# Nanobody Recognition of a Bola-like Protein from Ascomycota

The target was a Bola-like protein from Ascomycota, and the binder was a nanobody.

Target sequence: MSARTDTEAAQVQAASGVTIEGLRKKLEEQLDATYVEIEDMSGGCGQMFQAIIVSPQFAKKTTLARHRLVNGILKEEIAAIHAWTPKCHTPEEWEKKKPQA

Starting nanobody, the first parent sequence: QVKLQESGGGLVQPGGSLRLSCASSVPIISASFNGWYRQAPGKQRELVAGINSTGRTYYADSVKGRFTISRDDAKNTVFLQMNSLTTEDTAVYYCNALIFGDTSIGRYWGQGTQVTVSS

This is the structural model for those sequences.
């Protein structure tokens, strides 16, 4: 890699082929996610992500069931990376947990 | 309760330097991402510089080579060193933390510090 910024390096060559934009789009489209925050913890290499995912489809589901729903939608992406760490909330739960003004 | 407090803003002449500080009420190591944003009058807030938990940094094109973000875990503070300032850098600067914790989760904002670059 040349002396480019970390962000530019990640955009030029993501080792996994998995991007934050790709993950967010799938979650919004296939999970009806109303709020998504994702961070690449691998320094732009696309190998380790943390996420906040807010979706009405999590209603009445256990944490394990929510993770299974997400992992089913993102099966190929998760298989291509080292770590995926989501925090899954309903919109109602998120209103209580989100940062207050 | 996560609280962020900016300091170090002020009035500076073009070509001058300022160092902004963002003190956190929680260990900054708990944040996955820390950023400095700015908002000039009549414009949208924009990300200026960011640093993640691995130490990787991001800079907007308009500030590359002039601004440097850093974290000091021992001081629990995020810094923005701003050099070669121009009038176009005039804005309120906000620090931000993105936290993926069980108790504290989401984006947290400071109240902002004014930077004015004027002759």

All structures here were computed, and each verdict on binding was inferred from how the predicted interface rated; nothing was measured.

## p.Ile99Pro

Binding to the target under p.Ile99Pro was predicted to be impaired. Residue 99, counting straight along the chain, lay in CDR3 of the nanobody, where the isoleucine made only marginal contact with the target's Ile52. With proline there, the model could not settle on a reliable placement of the binder, so no new contacts could be read. So little contact was at stake that its loss hardly explains the result; proline's rigid backbone may have disturbed the loop. The parent sequence was kept.

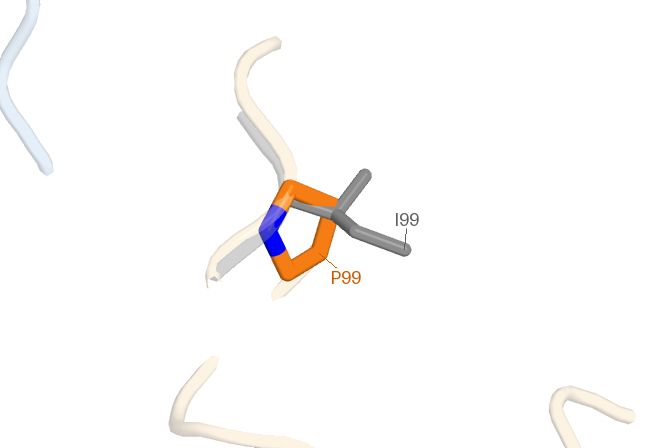
Close-up of p.Ile99Pro laid onto the earlier pose, with the old side chain in gray and the new one in orange; no target residue, which would be blue, is close enough to be drawn. Dashes in these pictures mark polar contacts in a single prediction; the discussion ignores those that don't recur across predictions.

## p.Arg107Ser

Now, when it came to p.Arg107Ser, predicted binding to the target got worse. Arg107, near the end of CDR3, packed against the target's Glu37 and formed a salt bridge with it. The serine variant gave no dependable complex. The likely reason is charge: serine is short and neutral, and cannot pair with an acidic residue as arginine does. The parent sequence remained unchanged.

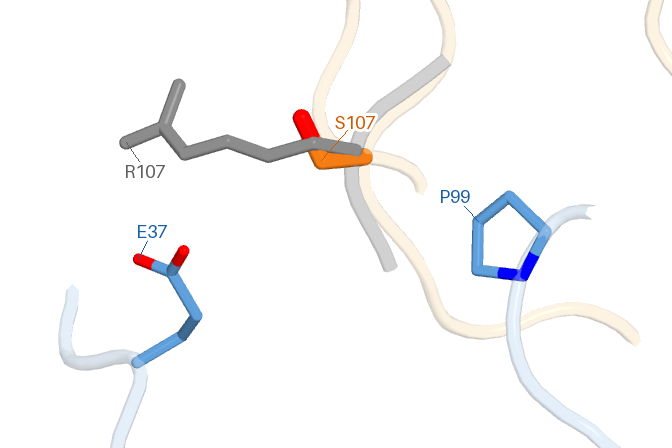
Close-up of p.Arg107Ser laid onto the earlier pose, with Glu37 and Pro99 of the target.

## p.Phe33Tyr

Variant p.Phe33Tyr was annotated as affinity-lowering, on prediction alone. Phe33 sat in CDR1 and packed against Glu39, a residue on one of the target's strands. Tyrosine keeps the aromatic ring and adds a hydroxyl group, yet the modelled complex lost its certainty. The contacts do not show why; perhaps the added polar group was poorly accommodated. The mutation was not carried forward.

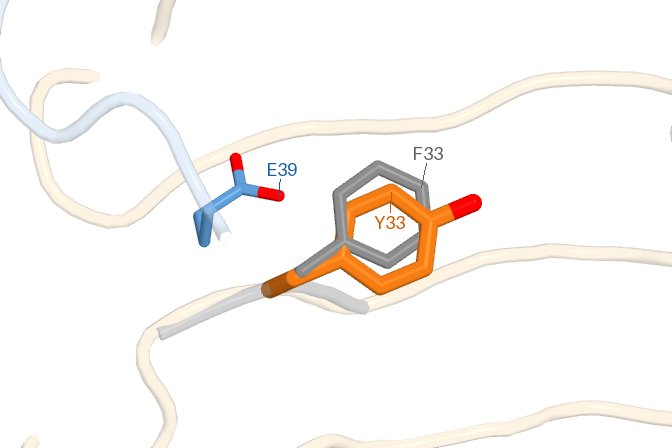
Close-up of p.Phe33Tyr laid onto the earlier pose, with Glu39 of the target.

## p.Phe100Leu

For this binder, p.Phe100Leu was predicted to hinder binding. Phe100, in CDR3, had the widest reach of any binder side chain, packing on Glu37, Ile38, Glu39, Gln50, Ala51 and Ile52 across the target's strands. With leucine, the binder's position could no longer be assigned with confidence. Leucine is also hydrophobic, but it is smaller and lacks an aromatic ring, so it probably covered less of this surface. Phenylalanine stayed in the parent sequence.

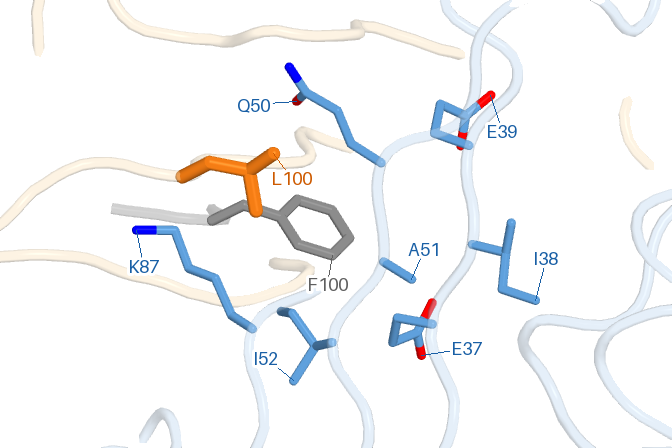
Close-up of p.Phe100Leu, with Glu37, Ile38, Glu39, Gln50, Ala51, Ile52 and Lys87 of the target.

## p.Ile105Val

Binding to the target under p.Ile105Val was impaired, according to the prediction. Ile105, in CDR3, packed on Ile52 and Lys87 in the target's strands and on Trp94 and Lys97 in a helix. Valine is the same kind of side chain, one carbon shorter, but the variant yielded no trustworthy pose. The inference is that the pocket depended on the full size of isoleucine. The parent sequence held its place.

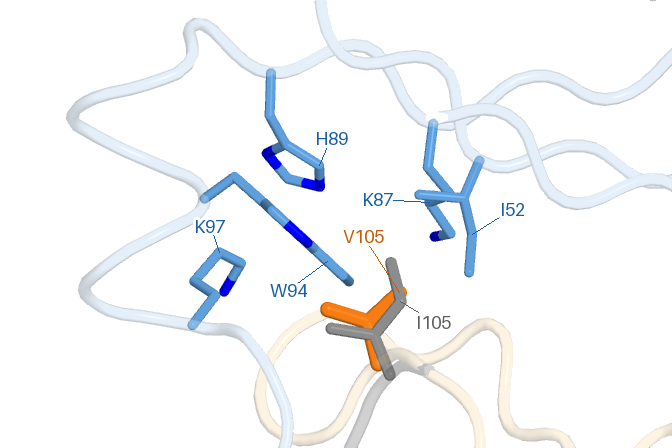
Close-up of p.Ile105Val, with Ile52, Lys87, His89, Trp94 and Lys97 of the target.

## p.Arg56Tyr

Now, when it came to p.Arg56Tyr, binding to the target got worse in the prediction. Arg56 belonged to CDR2. Its side chain hydrogen-bonded to the backbone of Gly43 and packed on Gly43 and Gly44, in a glycine-rich loop of the target. The tyrosine variant left the complex unresolved. Tyrosine can also hydrogen-bond, but it is bulkier and uncharged, and may not have replaced arginine's long, flexible reach. Arg56 was retained.

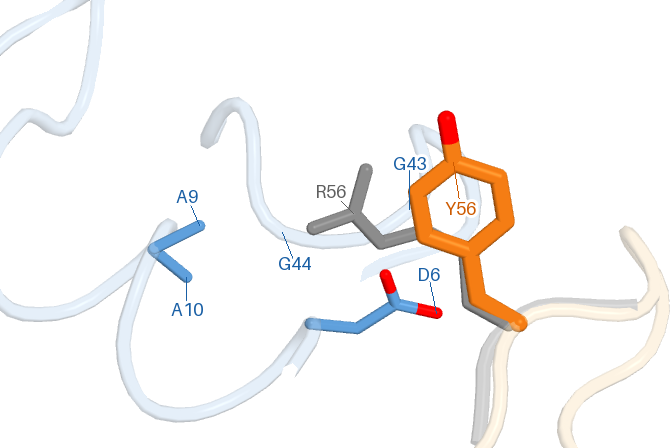
Close-up of p.Arg56Tyr laid onto the earlier pose, with Asp6, Ala9, Ala10, Gly43 and Gly44 of the target.

## p.Arg56His

Variant p.Arg56His was annotated as affinity-lowering, again by prediction. The contacts at stake were the same: the hydrogen bond to the backbone of Gly43 and the packing on Gly43 and Gly44. Histidine did not give a firmly placed complex either. It is shorter than arginine and usually carries little charge at neutral pH, so, like tyrosine, it probably lacked the reach of the original side chain. The parent sequence went on with Arg56.

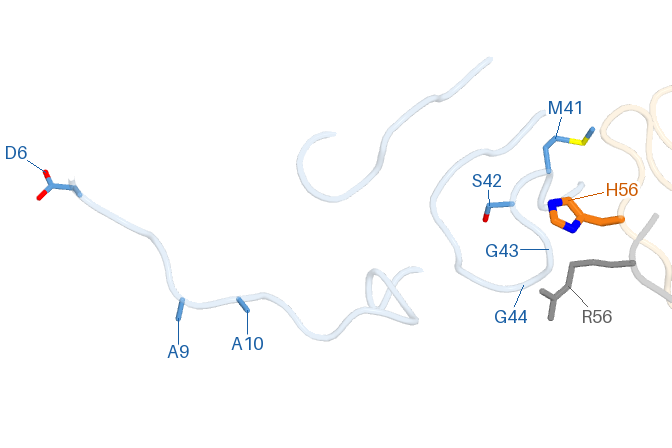
Close-up of p.Arg56His, with Asp6, Ala9, Ala10, Met41, Ser42, Gly43 and Gly44 of the target.

## p.Ser32Gln

For this binder, p.Ser32Gln was expected to hinder binding. Ser32, in CDR1, packed on the target's Met41 and hydrogen-bonded to Gln50. Glutamine can form hydrogen bonds too, yet the model was unsure where the variant would sit. Since polarity was conserved, the extra length is the more plausible culprit. The mutation was dropped.

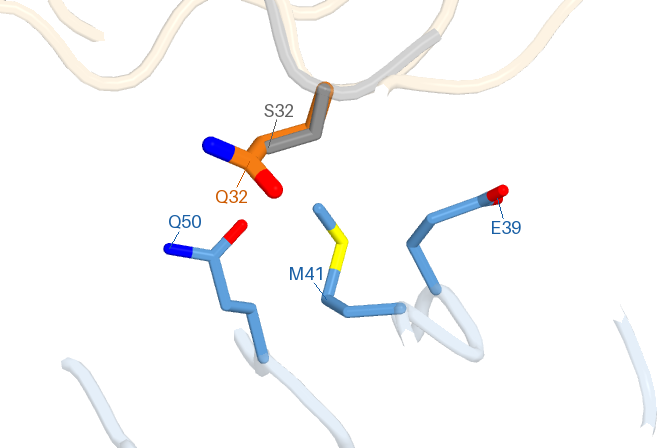
Close-up of p.Ser32Gln laid onto the earlier pose, with Glu39, Met41 and Gln50 of the target.

## p.Arg107Gln

Binding to the target under p.Arg107Gln was impaired in the computed assessment. This was the arginine that paired with and packed on the target's Glu37. Glutamine is much longer than serine and still polar, but it too left the complex without a secure pose. Both replacements were neutral, which suggests that positive charge mattered here. Arg107 was preserved in the parent sequence.

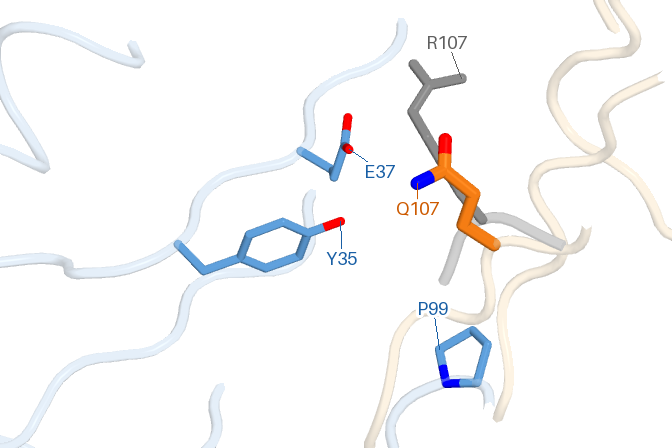
Close-up of p.Arg107Gln laid onto the earlier pose, with Tyr35, Glu37 and Pro99 of the target.

## p.Ile105Tyr

Now, when it came to p.Ile105Tyr, binding to the target was predicted to get worse. Isoleucine at this position packed on Ile52, Lys87, Trp94 and Lys97 of the target. Tyrosine enlarged the side chain where valine had trimmed it, and the placement again became unreliable. Taken together, the two variants suggest a site matched closely to the size of isoleucine. The parent sequence was not altered.

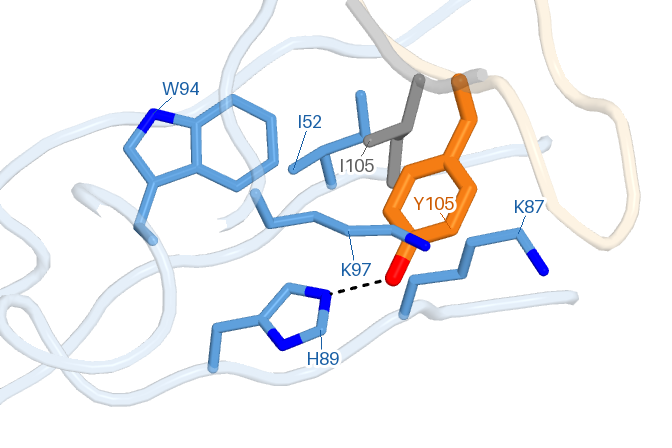
Close-up of p.Ile105Tyr, with Ile52, Lys87, His89, Trp94 and Lys97 of the target.

## p.Gly101Ala

Variant p.Gly101Ala was annotated as affinity-lowering in the predictions. Gly101 lay in CDR3 between Phe100 and Asp102, and had only a faint contact with the target's Lys87. Adding a single methyl group was enough to cost the model its confident placement. The contact itself explains little; glycine's unusual backbone freedom may have been needed in the loop. The parent sequence kept its glycine.

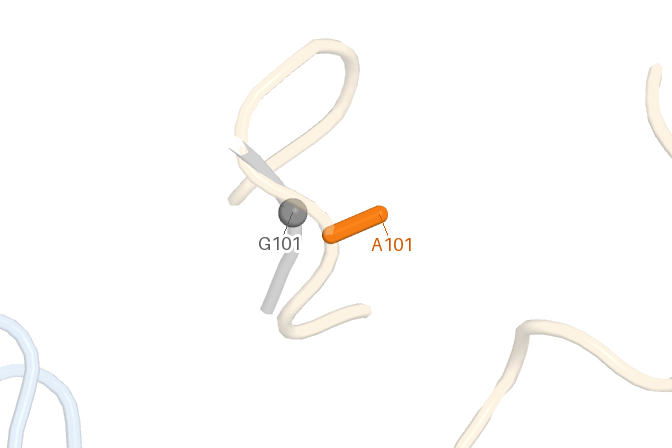
Close-up of p.Gly101Ala, with no target residue close enough to be drawn.

## p.Arg107Gly

For this binder, p.Arg107Gly was predicted to hinder binding. Glycine removed the whole side chain that had packed on Glu37 of the target and formed the salt bridge with it. No convincing pose emerged. As with serine and glutamine, the loss of positive charge opposite an acidic residue offers the simplest explanation. Arg107 therefore stayed.

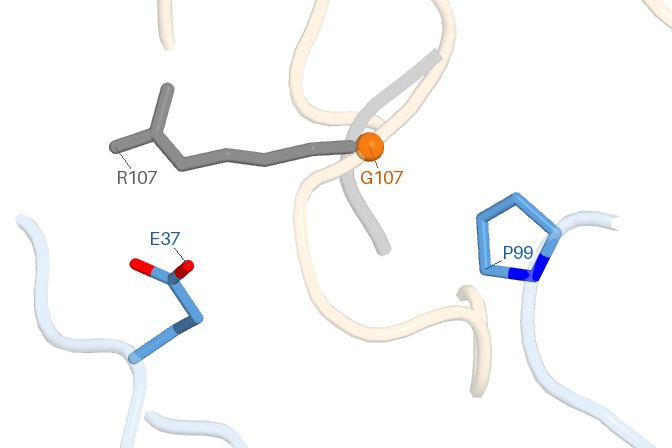
Close-up of p.Arg107Gly laid onto the earlier pose, with Glu37 and Pro99 of the target.

## p.Ala31Asp

Binding to the target under p.Ala31Asp was predicted to be greatly improved. Residue 31 was in CDR1, and neither the alanine nor the new aspartate held a steady contact with the target. The changes appeared elsewhere. The side chain of Asn52 gained a hydrogen bond to the backbone of Met41, and the backbone of Ser53 gained one to Glu39. In exchange, Ser32 lost its contacts with Met41 and Gln50, and Arg56 lost its hydrogen bond to the backbone of Gly43. This mixed exchange does not account for so large a gain, and the role of the new negative charge remained unclear. The variant became the new parent sequence.

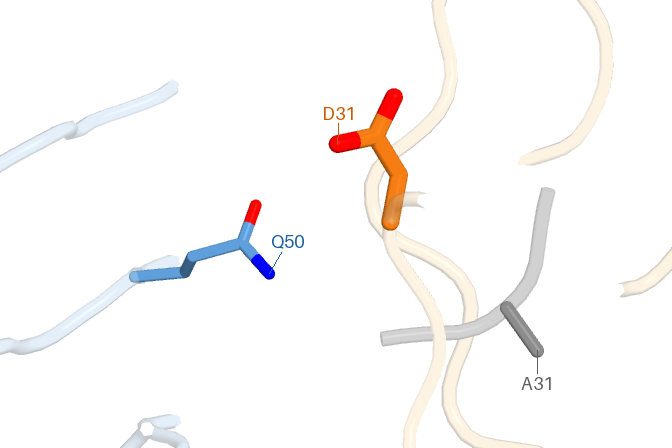
Close-up of p.Ala31Asp, with the old binder laid onto the new pose and Gln50 of the target.

## p.Thr54Tyr

Now, when it came to p.Thr54Tyr, predicted binding to the target got worse. In the parent sequence, now carrying Asp31, the side chain of Thr54 in CDR2 hydrogen-bonded to the backbone of the target's Met41. Tyrosine packed on Met48 instead, and the neighboring Ser53 lost its backbone hydrogen bond to Glu39. One new hydrophobic contact apparently did not repay the lost hydrogen bonds, perhaps because the larger ring did not suit the space threonine had occupied. The mutation was set aside.

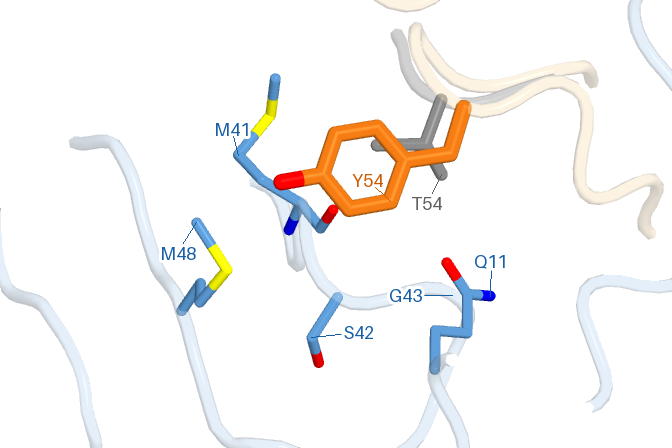
Close-up of p.Thr54Tyr, with the old binder laid onto the new pose and Gln11, Met41, Ser42, Gly43 and Met48 of the target.

## p.Asn52Leu

Variant p.Asn52Leu was annotated as strongly affinity-lowering, by prediction. Asn52, in CDR2, used its side chain to hydrogen-bond to the backbone of Asp40 and Met41, where a target strand ran into a loop. After the change to leucine, the complex could no longer be placed with assurance. Leucine's side chain cannot form hydrogen bonds, which fits the severity of the loss. Asn52 remained in the parent sequence.

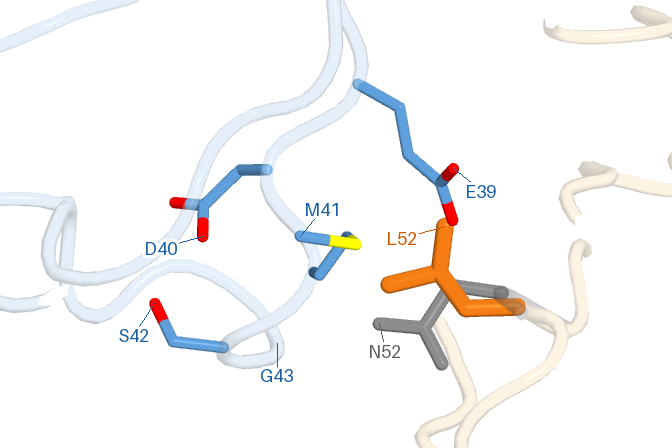
Close-up of p.Asn52Leu laid onto the earlier pose, with Glu39, Asp40, Met41, Ser42 and Gly43 of the target.

## p.Leu98Phe

For this binder, p.Leu98Phe was predicted to help binding. Leu98, in CDR3, had packed only on Glu37 of the target. Phenylalanine packed on Glu37, Ile38, Glu39, Gln50 and Ile52, probably because its larger aromatic side chain could cover more of the strands.

The binder also shifted in the model. Phe33 gained packing on Met41, Tyr58 on Gly44 and Phe100 on Thr85, while Phe100 gave up Glu39 and Ser53 lost its backbone hydrogen bond to the same residue. The variant replaced the parent sequence, which now held Asp31 and Phe98.

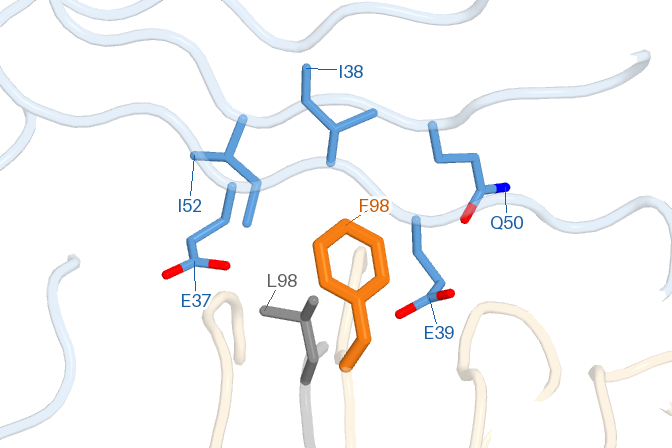
Close-up of p.Leu98Phe, with Glu37, Ile38, Glu39, Gln50 and Ile52 of the target.

## p.Tyr58Arg

Binding to the target under p.Tyr58Arg was improved, as predicted from the model. Tyr58, in CDR2, had packed on Gly43 and Gly44 of the target. Arginine kept both contacts and added a salt bridge with Glu39, a pairing of opposite charges that plausibly underlies the gain.

Other contacts moved as well. Gln1 packed on Gln100 of the target, and Ser32 regained both its packing on Met41 and its hydrogen bond to Gln50. Phe33 lost Met41, and Arg56 lost its packing on Ser42 and Gly43. The mutation was carried forward, joining Asp31 and Phe98 in the parent sequence.

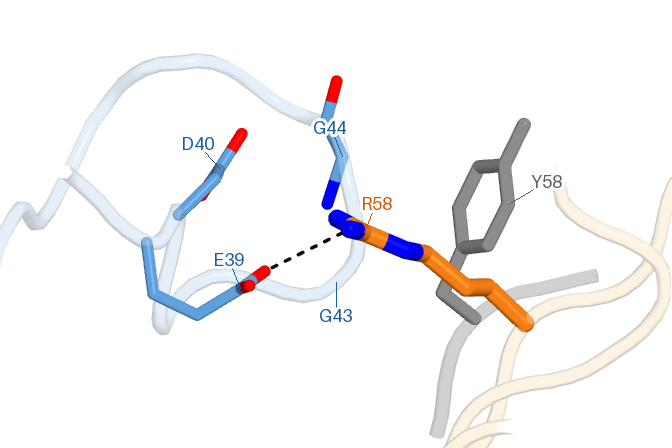
Close-up of p.Tyr58Arg, with Glu39, Asp40, Gly43 and Gly44 of the target.

## p.Phe100Leu, revisited

Now, when it came to p.Phe100Leu in the updated parent sequence, binding to the target was again predicted to get worse. Here Phe100 packed on Gln50, Ala51, Ile52, Thr85, Pro86 and Lys87, and its backbone hydrogen-bonded to Lys87.

This time the complex could be modelled. Leucine packed only on Gln50, Ile52 and Lys87, and the backbone hydrogen bond was gone. Nearby, Gly101 lost its backbone hydrogen bond to Lys87, and Asp102 lost both its salt bridge with Lys87 and its backbone hydrogen bond to Lys97. New packing by Phe33 on Met41 and by Arg56 on Ser42 did not offset this. The smaller, non-aromatic side chain probably anchored the loop less well. The parent sequence was left as it was.

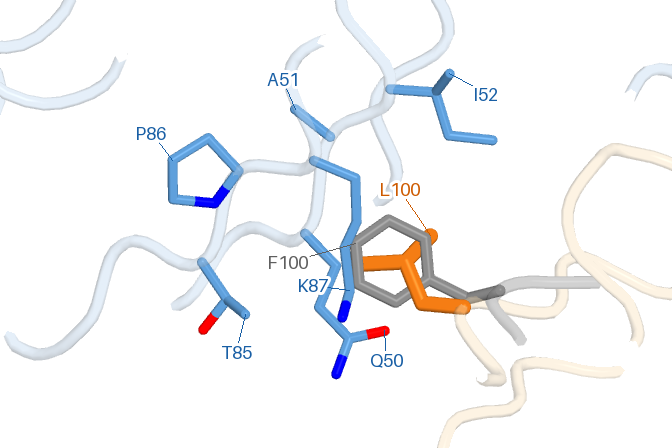
Close-up of p.Phe100Leu in the later parent sequence, with Gln50, Ala51, Ile52, Thr85, Pro86 and Lys87 of the target.

## The best predicted design

The best design was the parent sequence carrying p.Ala31Asp/p.Leu98Phe/p.Tyr58Arg. It was predicted to bind far better than the starting nanobody, with a confidently modelled interface. Whether it binds in reality is unknown.

Final sequence: QVKLQESGGGLVQPGGSLRLSCASSVPIISDSFNGWYRQAPGKQRELVAGINSTGRTRYADSVKGRFTISRDDAKNTVFLQMNSLTTEDTAVYYCNAFIFGDTSIGRYWGQGTQVTVSS

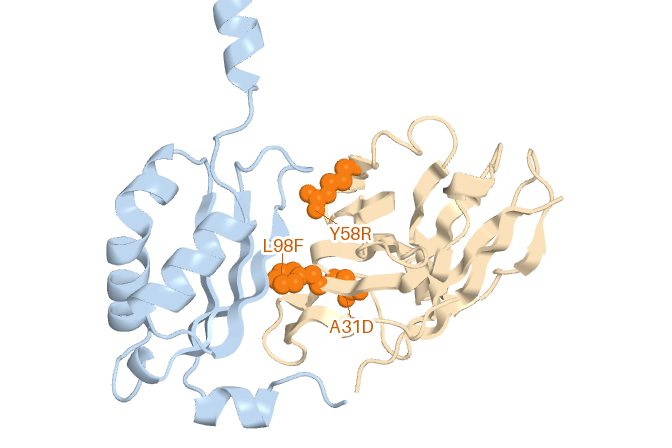
The whole final complex, with the target in pale blue, the binder in pale orange, and the side chains that differ from the start shown as orange spheres.

## What this target wants from a binder

The predictions favored a CDR3 that laid hydrophobic side chains across the target's strands. Position 100 called for phenylalanine, since leucine was worse in both backgrounds tested. Position 98 also favored phenylalanine over leucine. Position 105 favored isoleucine, which packed on Ile52, Lys87, Trp94 and Lys97; both the smaller valine and the larger tyrosine were worse.

Charge mattered around the acidic strand residues Glu37 and Glu39. Arginine at position 107 outperformed serine, glutamine and glycine, and in the final model it bridged to both glutamates. Arginine at position 58 improved on tyrosine while still packing on Gly43 and Gly44. On the basic side of the site, Asp102 paired with Lys87, though this residue was never itself mutated.

Where the strand gave way to the loop, the target favored a side chain able to hydrogen-bond to its backbone. Asparagine at position 52 filled that role, and leucine there was far worse. Nearby, threonine at position 54 was preferred to tyrosine.

Some lessons are less certain. Aspartate at position 31 brought a large predicted gain without touching the target steadily, so its benefit is better trusted as a result than as a mechanism. Arg56 outperformed tyrosine and histidine in the starting design, but it had lost most of its contacts by the end and was not tested again. Serine at position 32 and phenylalanine at position 33 were each challenged by only one alternative.

The predictions therefore advise against neutralizing Arg107, shrinking Phe100, resizing Ile105 or placing a purely hydrophobic side chain at position 52. They also advise against proline at position 99 and alanine at position 101, where even residues with little direct contact appeared to matter, perhaps through the shape of the loop.